# Designing a minibinder against a Leptospira helix-turn-helix protein

A lone tryptophan sits in a binding site otherwise rich in lysines and aliphatic side chains. It belongs to the target, a DNA-binding helix-turn-helix protein from Leptospira, possibly represented here by just one domain. Every structure and binding outcome below is computed rather than measured.

Target sequence: MTVKKVENLLGKKVQALIEAKGDSQKEAAAKLKLTPTGMNGIVQGRVESASHSFLTLLKQEYKPDFNWLLNDSIPVLPIKYLSPEEEDKLVSKADQDKVLLSQIKTTKGLREIIQNLLKFSNQERKAIGDLIAEFSKNKD

Starting minibinder, 67 residues: SNAYGIDLDKLDDYNLSRYVRAFGNDLFEIFDDDEADFIRAVLEFLFKRYKGEPITRATINQFLARL

In silico complex, binder last:
């Protein structure tokens, strides 16, 4: 069994959250009830684990994706906060995709067609997709 | 491809990764374990639509392994 060390990314991710909100470290420290020194220690990676109270305040003030924040195997990403309307559209897209996948599962022969398409190159799939789109246009 | 949904092609990397991680579990409720290659291909397609620094295949697999 091989144990692989993963870089601790919590500090960099917290800094990315602060920057995405437009806060300084000083403003973030105030919101998170930390001293400036304590805030800098977190951002610089000198804290390997986060306290419950820190994570609670971070949830309240910055509303991060905790699966992203706490998983060092997921990289630091540029963060964009969505509007409430955009959040609703993201959920709606996921719901629509689940319906589509359910229809693929229950429609005889369709799963096999899609699995065969996965064997094609990207260019071949694009060509087939363009043809399907053209037929769909003509059916209306 | 749907008038009511967000356009995944225009979604930034952070929020696309949220979509994949937060809603990926629901896809496994629809499909059995022997359909994992199909689910992987769907997720891989979503991530291949990115430009710039992509969310890697390892990141997707690690996310799915947490499920």
């Amino acid at each position: 069994m091989t144990v692989k060390k993963v870089e601790n990314l919590l500090g960099k991710k917290v800094q990315a959250l602060i920057e995405a909100k437009g806060d300084s470290q000083k403003e973030a420290a105030a919101k998170l009830k930390l001293t400036p020194t304590g805030m800098n220690g977190i951002v610089q990676g000198r804290v390997e684990s986060a306290s419950h109270s820190f994570l609670t305040l971070l949830k309240q003030e910055y509303k991060p994706d905790f699966n992203w924040l706490l998983n060092d195997s997921i990289p630091v990403l540029p963060i964009k906060y969505l509007s409430p309307e955009e959040e609703d559209k993201l959920v709606s897209k996921a719901d629509q995709d689940k319906v589509l996948l359910s229809q693929i599962k229950t429609t005889k022969g369709l799963r096999e067609i899609i699995q065969n398409l996965l064997k094609f190159s990207n260019q071949e799939r694009k060509a087939i997709g363009d043809l399907i789109a053209e037929f769909s246009k003509n059916k209306d | 491809s749907n008038a009511y949904g967000i356009d995944l092609d225009k979604l930034d990397d952070y929020n696309l990764s949220r979509y994949v991680r937060a809603f990926g579990n629901d896809l496994f409720e629809i499909f059995d374990d022997d359909e994992a290659d199909f689910i992987r291909a769907v997720l891989e397609f979503l991530f291949k639509r990115y430009k710039g620094e992509p969310i890697t295949r390892a990141t997707i697999n690690q996310f799915l392994a947490r499920l």

In the starting model, the binder's first helix makes most of the contacts, running from the target's Asp65 and Trp68, past Lys80, to the helical stretch from Leu90 to Lys105. The binder's second helix meets target Ile104, Ile114 and Leu118. Each design is made from the running best and compared with it.

## Design 1

Is changing binder Phe23 to Leu predicted to disrupt association with the target?

No, association is predicted to be promoted. In the first helix, Phe23 only grazes target Ala94, whereas Leu packs against target Asp97, Lys98 and Leu101. The smaller, branched side chain probably fits this helical surface better than a flat ring. The backbone of binder Ala22 also gains a hydrogen bond to target Lys98, although binder Arg21 and Asp26 lose some packing. This becomes the running best.

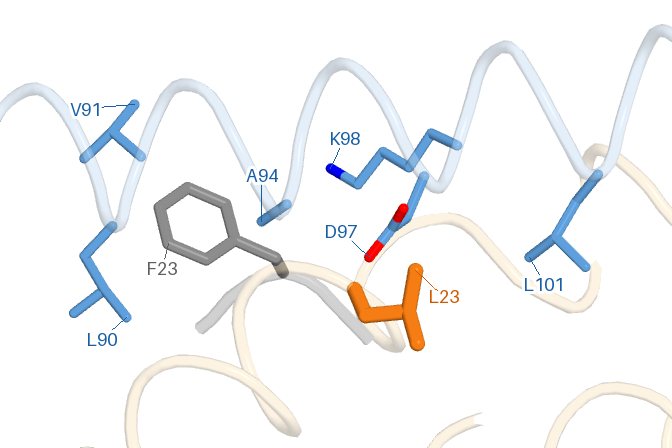
Binder Phe23 to Leu near target Asp97, Lys98 and Leu101, with the old side chain gray, the new one orange and target residues blue. These views use one predicted model apiece and draw its polar contacts as dashes; some don't hold up in repeat predictions, and the text doesn't count them.

## Design 2

How would you characterise the effect of binder Ala41 to Ser with Phe47 to Leu?

Very favourable: predicted binding improves greatly. Both positions lie in the second helix. Ala41 packs against target Leu118, while Ser only brushes Leu118 and Gln115. Neither residue at position 47 keeps steady contact with the target.

The binder shifts, however. Its Glu29 and Asp32 form salt bridges with target Lys98 and Lys105 respectively, and its Asp26 regains packing on Lys98. Binder Ala22 loses its new hydrogen bond, and Leu23 leaves target Asp97 and Lys98. Better charge pairing may explain the gain, but neither change can be credited alone. Both join Leu23 in the running best.

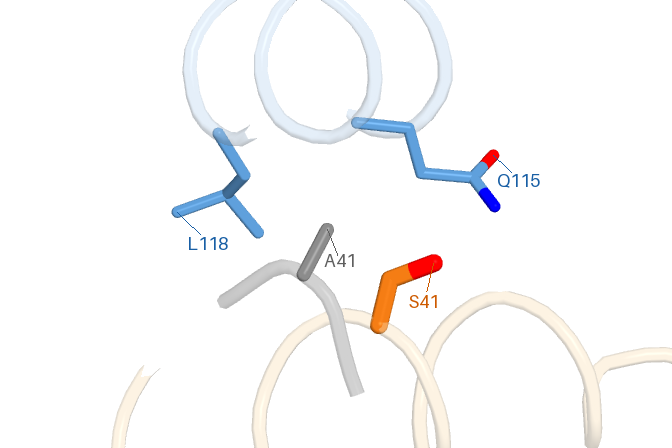
Binder Ala41 to Ser near target Gln115 and Leu118, with the old binder laid onto the new pose.

## Design 3

Would ordering binder Asn15 to Met give me a better binder than I have now?

No, a far worse one is predicted. Asn15, in the first helix, hydrogen-bonds to the backbone of target Lys80 and packs against Leu82. With Met, the binder cannot be placed reliably. Met has no amide to donate that bond, so the change probably removes an anchor on this target loop. Asn15 stays.

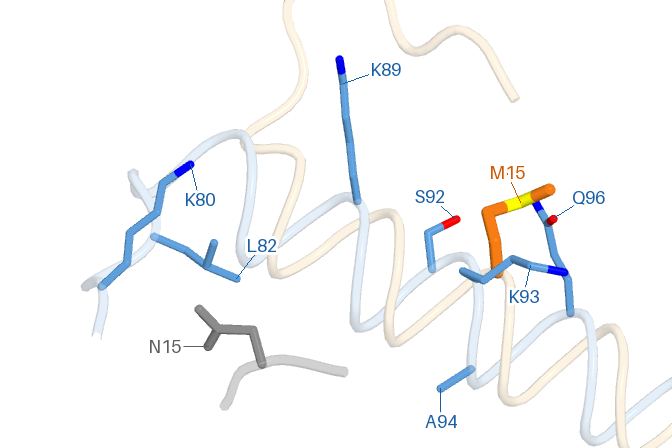
Binder Asn15 to Met near target Lys80 and Leu82, overlaid on the earlier pose.

## Design 4

Does binder Phe38 to Leu disrupt the modelled association?

No, predicted association is essentially unaffected. From the second helix, Phe38 packs against target Ile104, Arg111, Ile114 and Gln115. Leu retains Arg111 and Gln115 but misses the isoleucines, suggesting that a smaller hydrophobic side chain suffices. With no clear gain, the running best keeps Phe38.

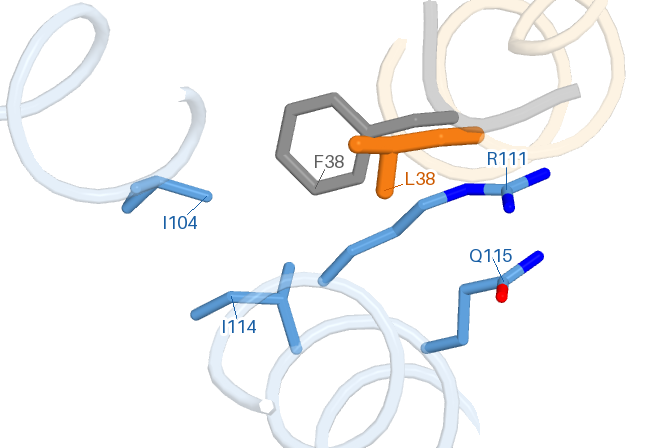
Binder Phe38 to Leu among target Ile104, Arg111, Ile114 and Gln115.

## Design 5

What is the effect on binding of binder Tyr4 to Asn with Asn61 to Glu?

Very unfavourable: predicted binding suffers badly. Tyr4, in the N-terminal loop, lightly touches target Ser92 and Gln96, and Asn just reaches Lys89. Position 61, in the third helix, has no lasting target contact in either form.

Elsewhere, binder Ile55 loses target Trp68 and Ile74, and binder Ala58 also loses Ile74. This hydrophobic packing may matter more than what binder Arg18 and Leu23 gain, though it is unclear which change is responsible. Neither is kept.

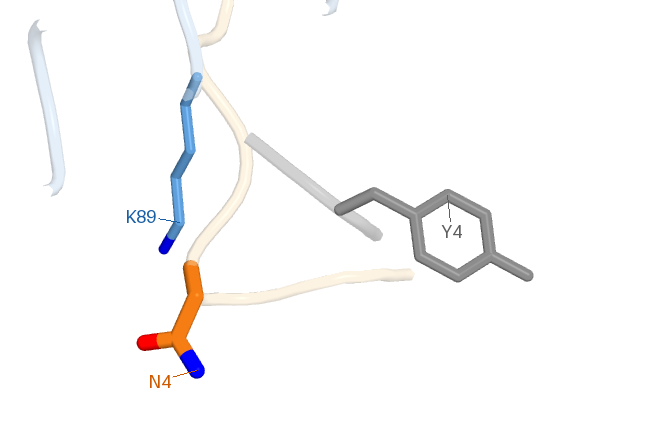
Binder Tyr4 to Asn near target Lys89, with the old binder laid onto the new pose.

## Design 6

Would ordering binder Asp26 to Ser with Ala36 to Thr get me a better binder?

No, a roughly equivalent one is expected. In the first helix, Ser26 keeps Asp's packing against target Lys98 but gives up the salt bridge. Position 36, in the second helix, makes no steady target contact either way. Binder Ile30 gains contact with target Lys98, while binder Leu23 loses Leu101. The bridge seems dispensable, perhaps because binder Glu29 still pairs with that lysine. The running best stands.

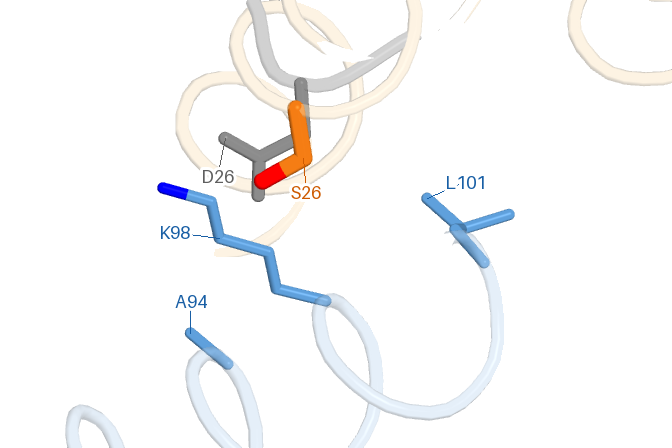
Binder Asp26 to Ser near target Ala94, Lys98 and Leu101.

## Design 7

Does binder Tyr4 to Asn with Ala22 to Arg disrupt association?

Yes, predicted association is severely disrupted. Asn4 makes only glancing loop contacts, with target Lys89 and Gln96. In the first helix, Ala22 hardly reaches target Ala94, while Arg packs against Val91 and Ala94 and forms a salt bridge with Asp95.

Binder Leu23 gains packing too, but binder Arg21 loses target Asn67, Glu29 loses its bridge to target Lys98, and Ile30 loses target Leu101. New contacts need not make a better interface. Asn4 is shared with design 5, which makes it suspect without isolating it. Both changes are dropped.

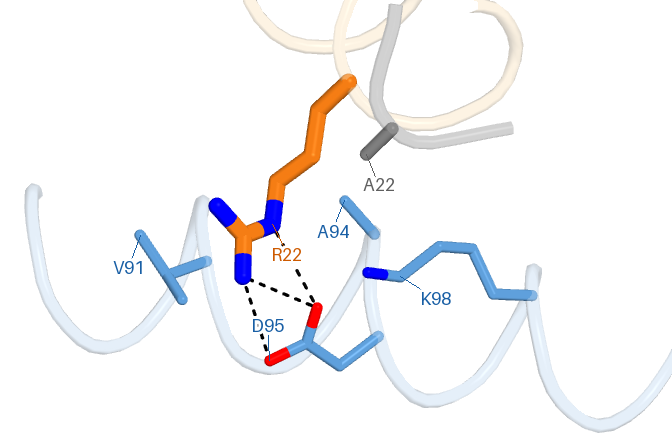
Binder Ala22 to Arg near target Val91, Ala94, Asp95 and Lys98.

## Design 8

How would you describe the effect of binder Glu35 to Asp?

Neutral: predicted binding is about the same. Glu35, in the loop before the second helix, packs against target Lys105 and Arg111 and forms salt bridges with both. The shorter Asp keeps both bridges and loses only the Lys105 packing, so the extra length appears unnecessary. Glu35 is retained.

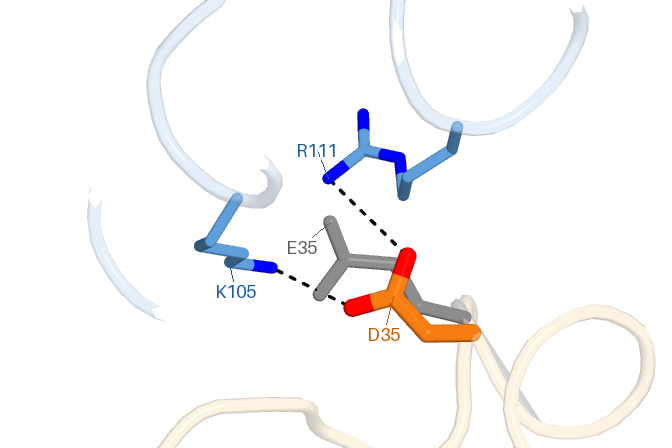
Binder Glu35 to Asp beside target Lys105 and Arg111.

## Design 9

If I ordered binder Leu27 to Phe with Glu35 to Lys, would I have a better binder?

No, the prediction is a much worse binder. Leu27, in the first helix, packs against target Leu101, and Glu35 pairs with target Lys105 and Arg111. The variant has no dependable binding pose. Lys would bring positive charge to a positive patch, and Phe might crowd the leucine contact. Either or both could be responsible, and neither is carried forward.

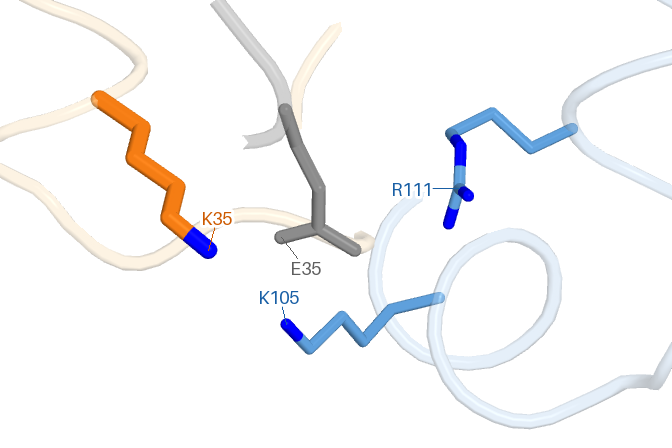
Binder Glu35 to Lys near target Lys105 and Arg111, overlaid on the earlier pose.

## Design 10

Is association disrupted by binder Tyr4 to Asp with Gly5 to Asp?

Yes, the predicted disruption is large. The original loop residues touch the target only lightly, as do the aspartates: Asp4 at target Lys89 and Asp5 at Gln96. The binder moves, losing its Ile6 contact with target Lys89, its Glu29 bridge to Lys98 and its Ile30 contact with Leu101, although binder Tyr14 and Leu23 gain packing. Replacing a flexible glycine and an aromatic ring with adjacent acids may reshape the loop. The running best is unchanged.

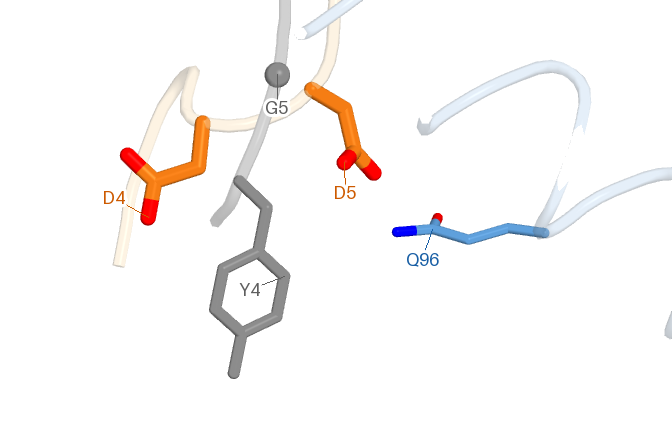
Binder Tyr4 to Asp and Gly5 to Asp near target Gln96, with the old binder laid onto the new pose.

## Design 11

How does binder Tyr19 to Val affect binding?

Very unfavourably: predicted binding falls sharply. From the first helix, Tyr19 lies against target Leu90, Lys93, Ala94 and Asp97 and hydrogen-bonds to Asp97. With Val, no trustworthy pose emerges. Val is short, lacks a hydroxyl and is less suited to helices, so it probably cannot replace this anchor. Tyr19 stays.

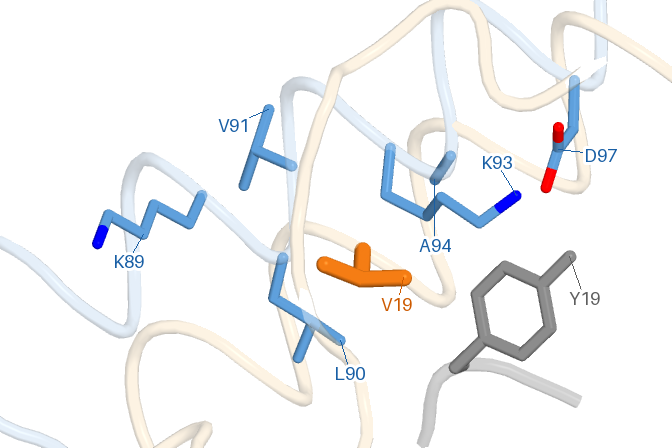
Binder Tyr19 to Val near target Leu90, Lys93, Ala94 and Asp97, overlaid on the earlier pose.

## Design 12

Would an order for binder Tyr4 to Trp with Phe38 to Glu give me a better binder?

No, a worse one is predicted. Trp4 packs against target Gln96, which Tyr only skims. Glu38 keeps target Gln115 but loses Ile104, Arg111 and Ile114, and binder Phe31 loses target Leu101. Leu38 also misses both isoleucines without penalty, so those losses alone are a poor explanation. A charge may be unwelcome on this partly hydrophobic surface, or Trp4 may be at fault. Neither change is kept.

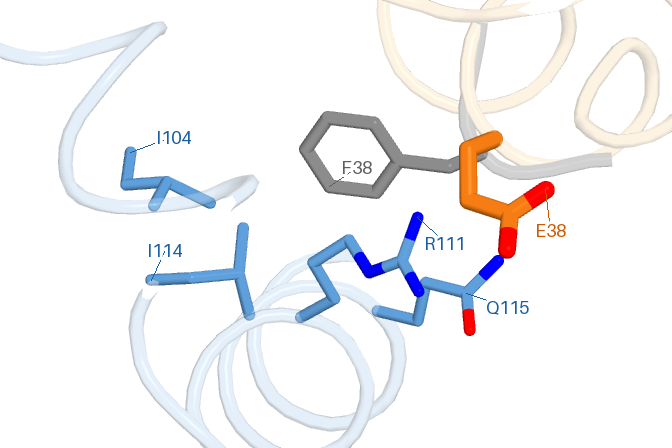
Binder Phe38 to Glu among target Ile104, Arg111, Ile114 and Gln115.

## Design 13

Does binder Asp26 to Pro disrupt association with the target?

Yes, association is predicted to be badly disrupted. Asp26 packs and pairs with target Lys98, while the Pro variant cannot be docked with confidence. Since design 6 tolerates losing this salt bridge, the likelier cause is the backbone: proline lacks an amide hydrogen and can kink the first helix. Asp26 remains.

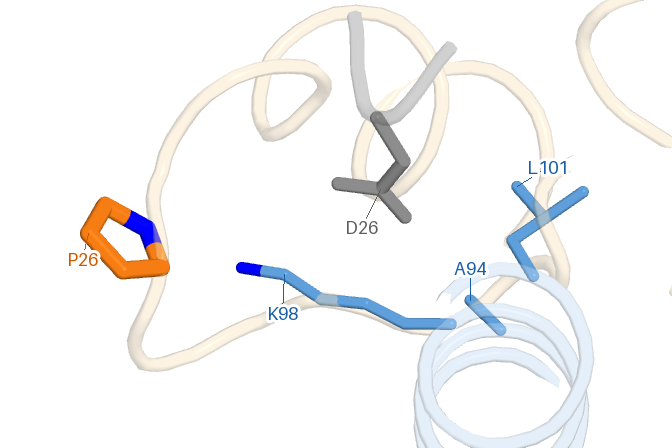
Binder Asp26 to Pro near target Ala94, Lys98 and Leu101, overlaid on the earlier pose.

## Design 14

How would you characterise binder Asp32 to Phe with Glu35 to Ser?

Strongly unfavourable: predicted binding suffers greatly. Both loop acids form salt bridges with target Lys105, and Glu35 also pairs with Arg111. Neither replacement holds a steady target contact. The pose moves, adding packing for binder Tyr4, Arg21 and Leu23 but breaking other contacts, including the bridge from binder Glu29 to target Lys98. Removing both acids probably releases the loop from the basic patch. The running best keeps them.

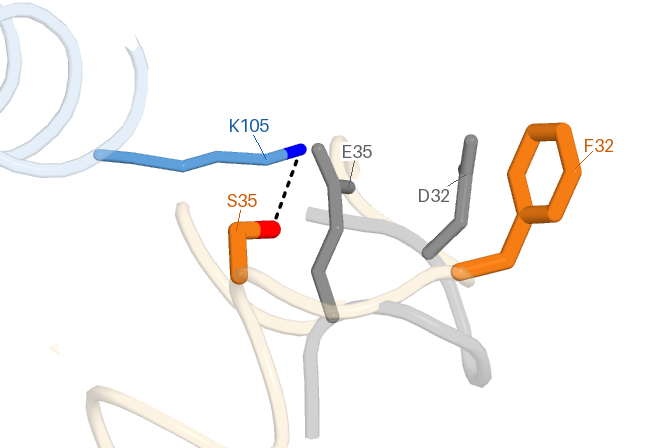
Binder Asp32 to Phe and Glu35 to Ser near target Lys105, with the old binder laid onto the new pose.

## Design 15

Would I get a better binder by ordering binder Asp13 to Tyr?

No, a far worse one is expected. Asp13 makes only slight contact with target Leu77, yet the Tyr variant has no reliable pose. The contacts do not explain this. Asp often stabilises the start of a helix, and it may do so here for the binder's first helix. It is retained.

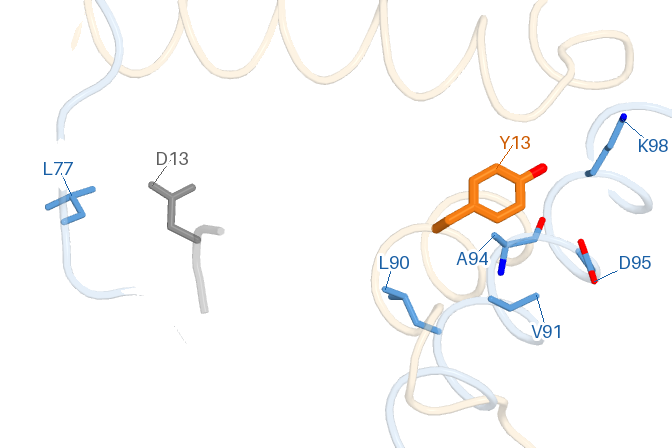
Binder Asp13 to Tyr overlaid on the earlier pose, with target Leu77, Leu90 and Ala94 among the residues drawn.

## Design 16

Is binder Glu29 to Arg expected to disrupt association?

Yes, the predicted disruption is severe. Glu29, in the first helix, forms a salt bridge with target Lys98, whereas Arg puts a positive charge beside that lysine. Binder Ile30 also loses target Ser102. Turning attraction into repulsion is the likely cause, and Glu29 stays.

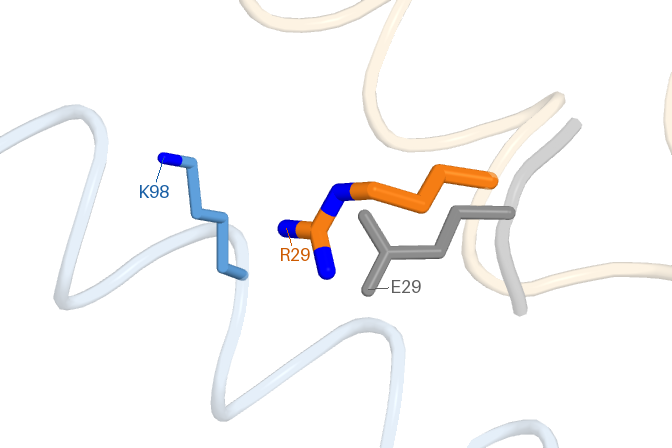
Binder Glu29 to Arg beside target Lys98.

## Design 17

What effect does binder Glu35 to His with Phe38 to Ile have on binding?

A neutral one: predicted binding is roughly unaltered. His35 gives up both salt bridges but packs against target Arg111 and hydrogen-bonds to it. Ile38, like Leu before it, keeps only target Arg111 and Gln115. Binder Asp32 also loses its bridge to target Lys105. These bridges are therefore not all essential in the model, perhaps because His still ties the loop to Arg111. The running best stands.

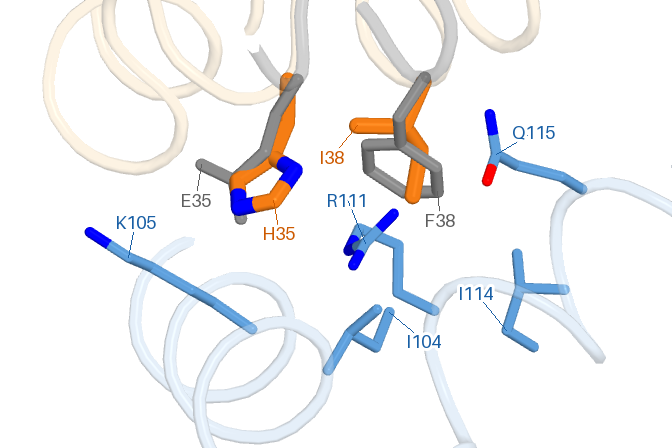
Binder Glu35 to His and Phe38 to Ile near target Ile104, Lys105, Arg111, Ile114 and Gln115.

## The overall best

Design 2 is the best, carrying Phe23 to Leu, Ala41 to Ser and Phe47 to Leu. It is predicted to bind far better than the starting design, with a confidently modelled interface.

Final sequence: SNAYGIDLDKLDDYNLSRYVRALGNDLFEIFDDDEADFIRSVLEFLLKRYKGEPITRATINQFLARL

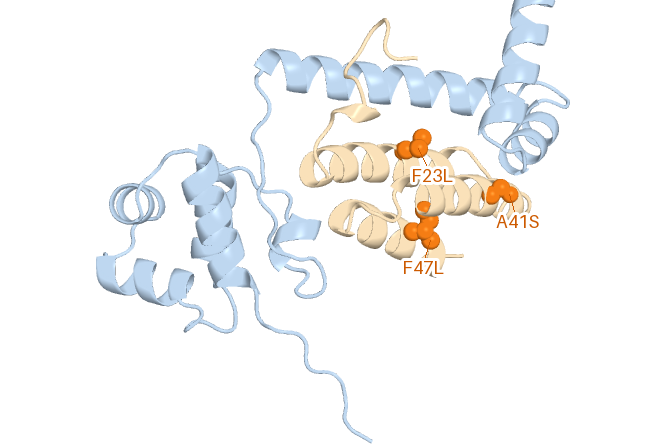
The final complex, with the target pale blue, the binder pale orange and side chains that differ from the start as orange spheres.

## What this target wants from a binder

The predictions favour a first helix anchored by binder Asn15, whose amide bonds to the backbone of target Lys80, and Tyr19, which covers target Leu90, Lys93, Ala94 and Asp97. Binder Leu23, Leu27, Ile30 and Phe31 supply hydrophobic packing around target Leu101, with Leu preferred to Phe at 23. Binder Tyr14 and Ile55 cover target Trp68, though neither is tested directly.

Against the target's basic residues, the predictions favour an acid at binder position 29, facing Lys98, and a side chain at 35 that can engage Arg111: Glu, Asp or, alongside Ile38, His. Binder position 38 accepts Phe, Leu or, in that pairing, Ile. Ser41 and Leu47 are favoured as a pair, possibly through their effect on the pose.

The predictions argue against positive charge at binder position 29, proline at 26, and replacing both loop acids with residues that let go of the target. They also advise caution where contact is light: Tyr at binder position 13 fares badly, and every design that replaces Tyr4 does worse, although always with a second change present.